Researcher: The target is spermidine acetyltransferase from Bacillota.

Target sequence: MITLRTISYNDFFECIQLEPFEHQKQFVASNLYSLAEAYIASANGDFVPMPYGIYAGEDMVGFIMLAYDPADPDDGDDESVYKICRLMLDKRYQGRGYARKAVEQALALIRSFPYGEAGLVVLSYKPTNDRARRLFSSLGFQETGEMNDDEVWAVLEL

Starting minibinder: MTFLERLDELLAELLEEQGVPRGRKVLVKVTVPSGAFMPSVARNEDGTVAIARNPALDRASDADAGPITLELRRVRLSDDRAARR

Modeller: All structures and outcomes here are computed predictions, not experimental measurements.

Researcher: The first step is L77→M, in a binder loop. What happens?

Modeller: The modelled interaction stays about the same. Leucine rests against target V122, E146 and W153. Methionine, also hydrophobic, gives up V122 but adds a backbone hydrogen bond with W153. The starting design remains the template, our best so far.

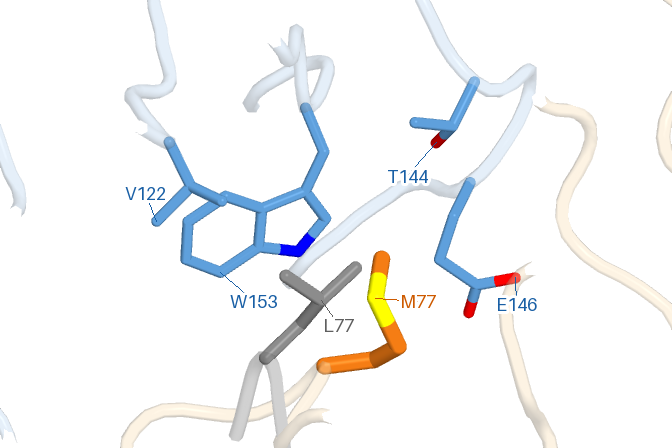
L77→M near target V122, E146 and W153, with the old side chain gray, the new one orange and target residues blue. Only one of the repeated predictions is pictured each time, with dashes for its possible hydrogen bonds; the text goes by what most predictions agree on, which may be fewer bonds.

Researcher: And its neighbour, R76→Y?

Modeller: There is little change in the modelled interaction, so arginine stays. Its salt bridge to target D75 gives way to tyrosine lying against target G76 and D77 and hydrogen bonding to the G76 backbone. That may compensate for losing the charge.

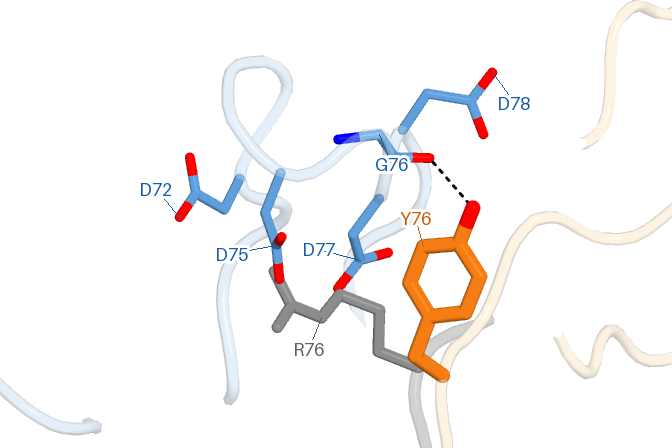
R76→Y beside target D75, G76, D77 and D78.

Researcher: What about D80→E, A82→M and R84→E together, in the binder's tail?

Modeller: The modelled interaction holds level, and none is kept. Binder position 80 loses its salt bridge to target K83, but binder D79 takes over that pairing. M82 reaches target F47, while the backbone hydrogen bond to target R86 shifts from binder position 82 to 84. The tail seems to trade contacts without profit.

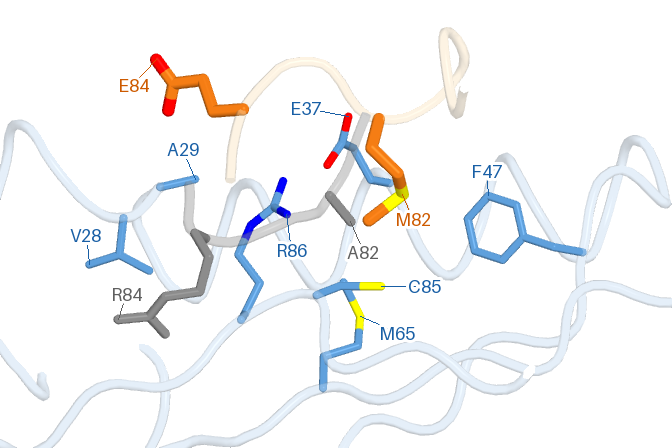
R84→E and A82→M near target F47, C85 and R86, with the old binder laid onto the new pose.

Researcher: Next is S40→I, on the binder's second strand.

Modeller: The modelled interaction gets stronger, and this becomes the template. Serine's hydrogen bond to target E146 goes, but isoleucine keeps the backbone pairing with target T144 and nestles against T144, M147 and W153. Covering that largely nonpolar patch is probably worth more than the polar bond. Binder R24 and R76 also gain salt bridges to target D77.

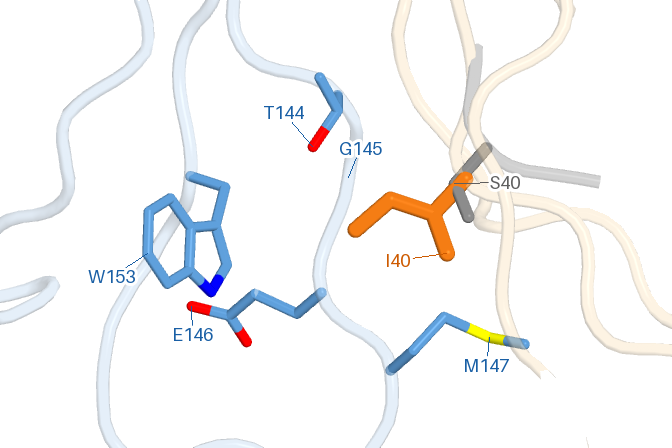
S40→I among target T144, E146, M147 and W153.

Researcher: How do L27→I, R73→E and R84→Q fare together?

Modeller: They make the modelled interaction much weaker, with no reliable placement of the binder, and are dropped. In the template, L27 touches target T144, R84 has a backbone hydrogen bond to target R86, and R73 forms salt bridges with target E79 and E157. Putting an acid between those glutamates is a plausible culprit, but the mutations aren't separated.

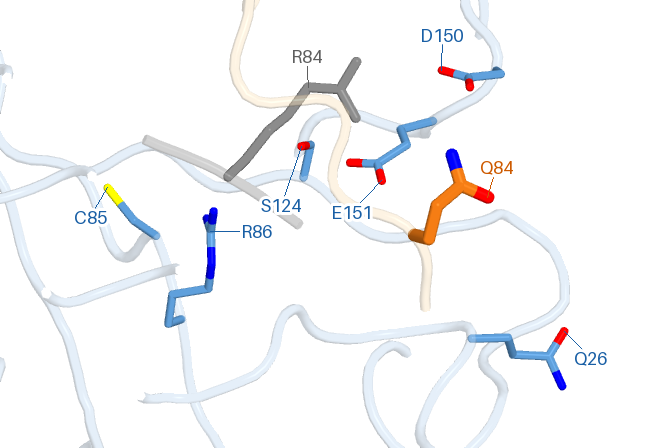
R84→Q near target C85, R86 and E151, with the variant laid onto the earlier design's pose.

Researcher: What does K25→F do, in the loop before the binder's first strand?

Modeller: Much weaker is the prediction, and the binder's position becomes uncertain. Lysine, which stays, lies against target M147, with acidic D78 and D149 nearby. Losing a positive charge there may matter, though its contact with methionine doesn't explain so large a drop.

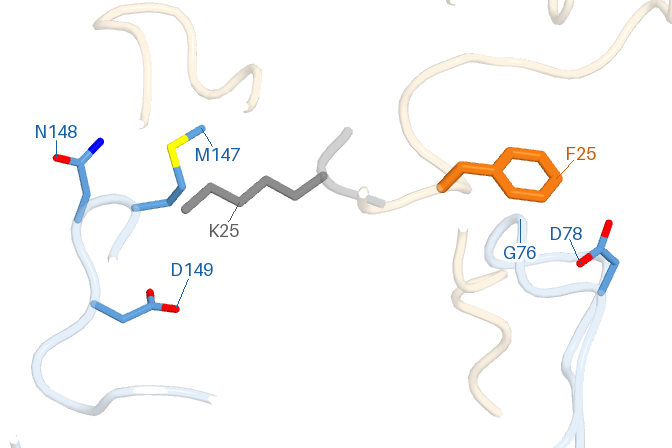
K25→F near target D78, M147 and D149, with the variant laid onto the earlier design's pose.

Researcher: Now M38→W, P39→I and A42→V, all on the second strand.

Modeller: This gives a stronger modelled interaction, and all three enter the template. Tryptophan keeps methionine's contacts with target L120, V155 and E157 and extends to Q142. Valine reaches target M147, where alanine had no lasting contact. Position 39 only grazes target T144 either way, though replacing proline may favour the strand. Binder R53 also gains backbone pairing with target E146, while binder R73 loses its bridge to E157. Better hydrophobic coverage could explain the gain, but no single mutation can take credit.

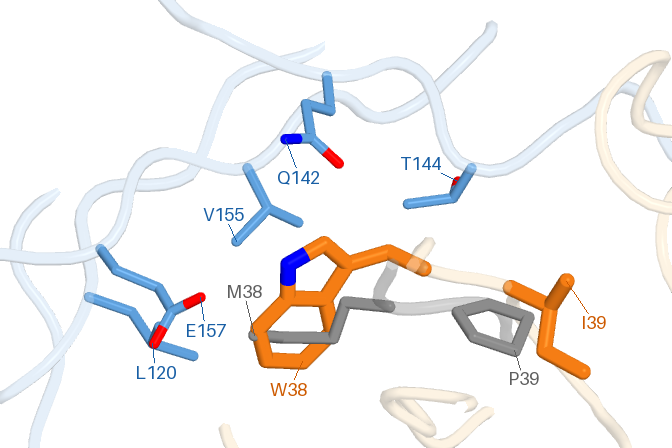
M38→W and P39→I facing target L120, Q142, T144, V155 and E157.

Researcher: And V75→E, in the loop after the binder's fourth strand?

Modeller: The modelled interaction weakens sharply, so valine remains. It sits against target E79 and V81, whereas glutamate holds only V81. An added negative charge near target D78 and E79 probably disturbs the fit. Binder R24 also loses its bonds to target D75, G76 and D77.

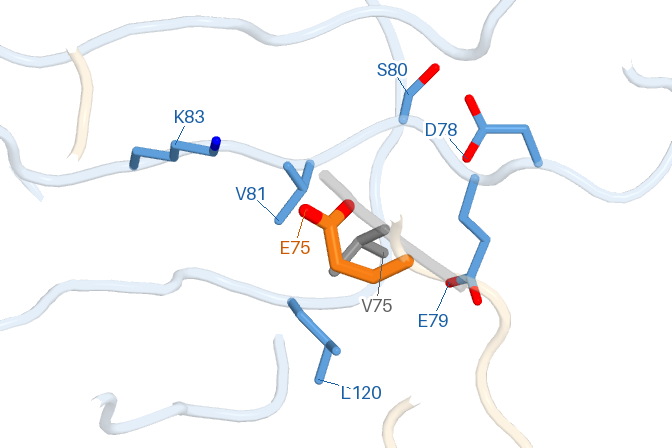
V75→E beside target D78, E79 and V81.

Researcher: What comes of R73→W, on that fourth strand?

Modeller: A weaker modelled interaction, and the template stands. Tryptophan lies against target E79, G119 and L120, but cannot reproduce arginine's salt bridge to E79. Charge appears more useful here than extra surface.

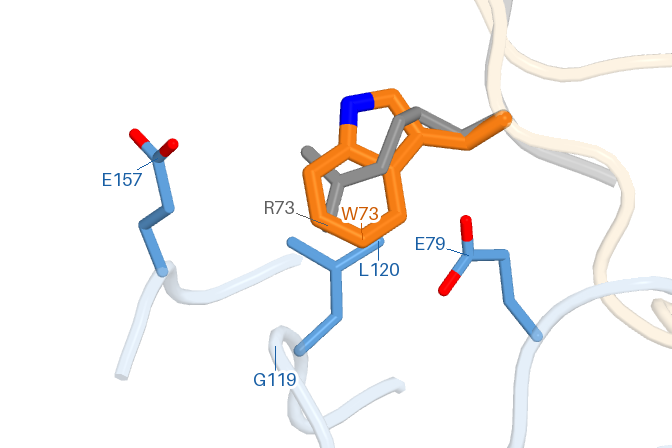
R73→W near target E79, G119, L120 and E157.

Researcher: Then A52→K, R76→L and D80→E, all in binder loops?

Modeller: The modelled interaction gets far weaker, no dependable arrangement emerges, and the set is discarded. A52 sits against target G145 and M147, where lysine may be too long. R76 bridges to target D75 and D77, which leucine cannot do, although tyrosine was tolerated earlier. D80 has no lasting contact to lose. Which mutation does the damage is unresolved.

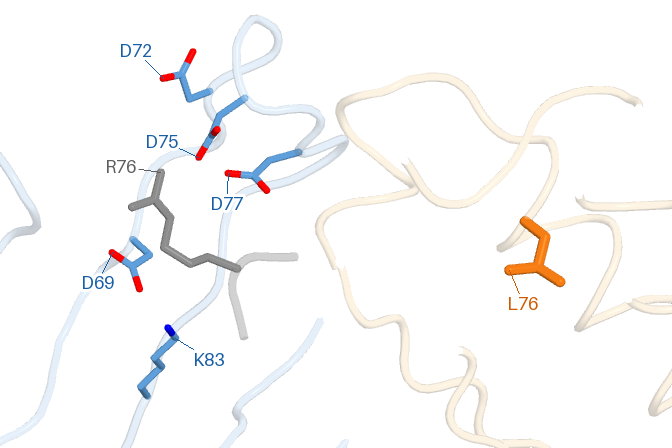
R76→L near target D69, D72, D75 and D77, with the variant laid onto the earlier design's pose.

Researcher: What about A52→S alone?

Modeller: The modelled interaction strengthens, and serine joins the template. It preserves alanine's contacts with target G145 and M147 and adds a hydrogen bond to the target T144 backbone. Binder I40 loses its own backbone pairing with T144 but settles against M147. A small side chain that can hydrogen bond seems to suit this spot.

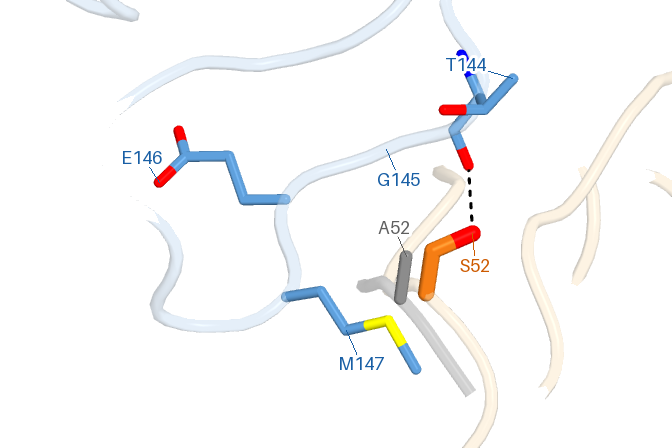
A52→S against target T144, G145 and M147.

Researcher: Next come F37→L, N54→Y and R74→N.

Modeller: Together they weaken the modelled interaction and are not carried forward. Position 37, on the second strand, has little contact to begin with. In the loops, Y54 lacks asparagine's hydrogen bond to the target E143 backbone, and N74 loses the salt bridge to target D78, despite new hydrogen bonds to the target's G76 and E79 backbone. Either loss could contribute.

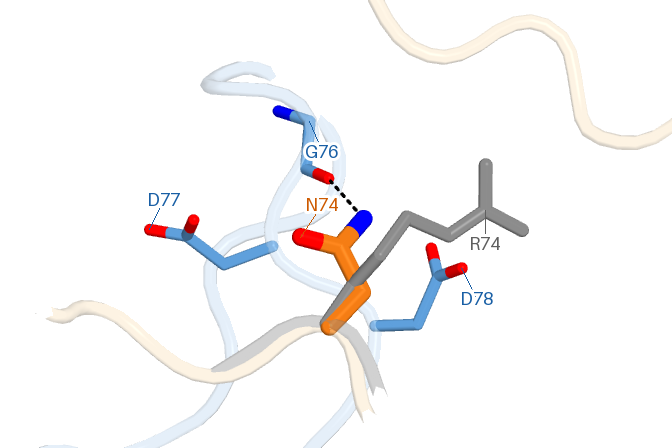
R74→N beside target G76, D77 and D78.

Researcher: Does R81→Q, in the tail, change anything?

Modeller: The modelled interaction is essentially unchanged, and arginine is retained. Its salt bridge to target D69 is exchanged for glutamine's contact with target F47, so that bridge looks dispensable.

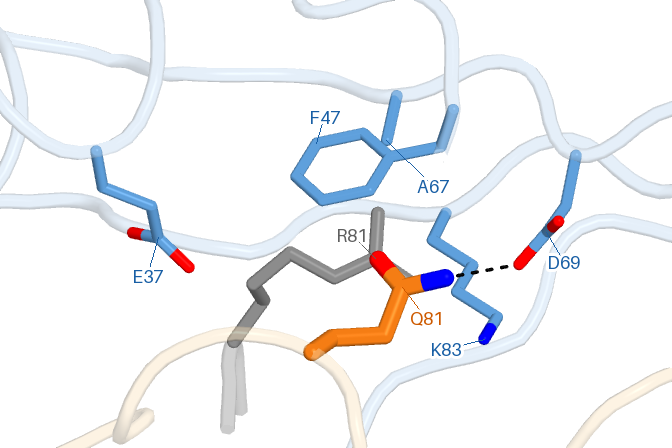
R81→Q near target F47 and D69, with the old binder laid onto the new pose.

Researcher: And N54→D by itself?

Modeller: It leaves the modelled interaction far weaker, with no trustworthy binding position, so asparagine stays. Its amide can donate a hydrogen bond to the target E143 backbone. Aspartate is similar in size but cannot, and brings negative charge near target E143 and E146. Both effects may count, and the tyrosine variant lacked that bond too.

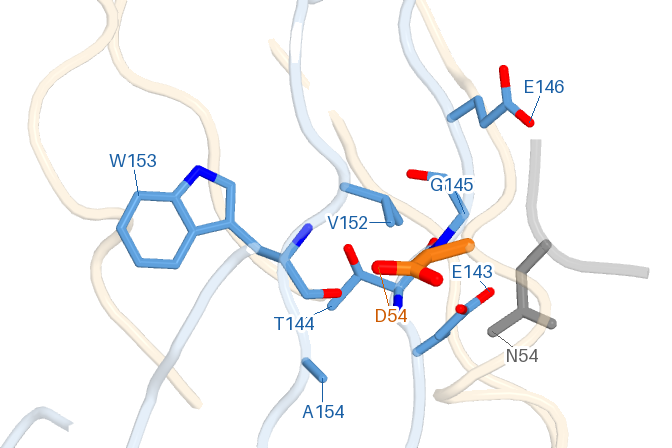
N54→D near target E143, T144 and E146, with the variant laid onto the earlier design's pose.

Researcher: What about A83→V, in the tail?

Modeller: It makes no real difference to the modelled interaction and isn't adopted. Alanine only brushes target C85, R86, S124 and E151, and valine just skims R86, so little seems to depend on this side chain.

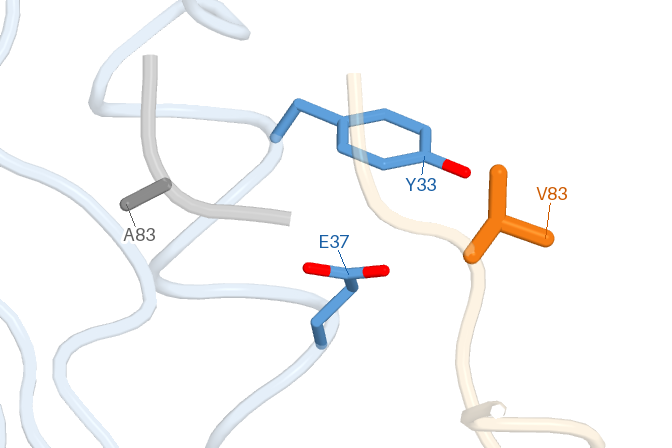
A83→V with target Y33 and E37, the old binder laid onto the new pose.

Researcher: Which design comes out best overall?

Modeller: The one carrying M38→W, P39→I, S40→I, A42→V and A52→S. Its modelled interaction is far stronger than the starting design's, and its interface is predicted with confidence.

Final sequence: MTFLERLDELLAELLEEQGVPRGRKVLVKVTVPSGAFWIIVVRNEDGTVAISRNPALDRASDADAGPITLELRRVRLSDDRAARR

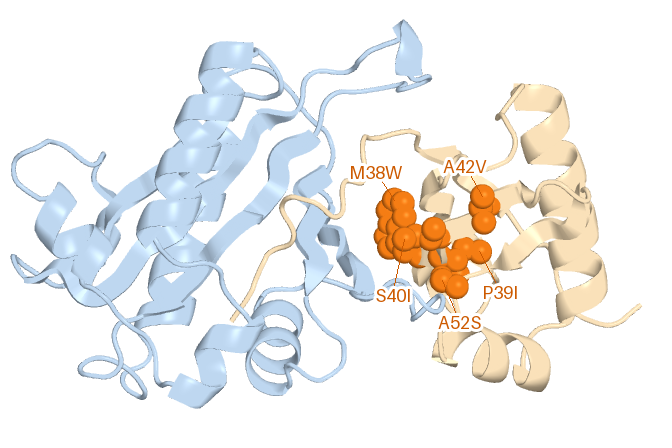
The final complex, with the target pale blue, the binder pale orange and side chains that differ from the start as orange spheres.

Researcher: So what does this target want from a binder?

Modeller: The predictions favour hydrophobic side chains on the binder's second strand: I40 against target M147 and W153 and, supported only as part of a group, W38 over target L120 and V155 and V42 against M147. Along the target backbone at E143 and T144, they favour small, neutral hydrogen bond donors, binder S52 and N54.

The target's acidic surface seems to call for positive charge, most clearly binder R73 at target E79 and K25 near target D149. Binder R24, R74 and R76 also pair with target aspartates, though 76 accepted tyrosine in the starting design. Binder V75 is best left nonpolar, while the tail mutations that keep the predicted fit bring no gain. The predictions argue against acids at binder positions 54 and 75, and against aromatic replacements for K25 and R73.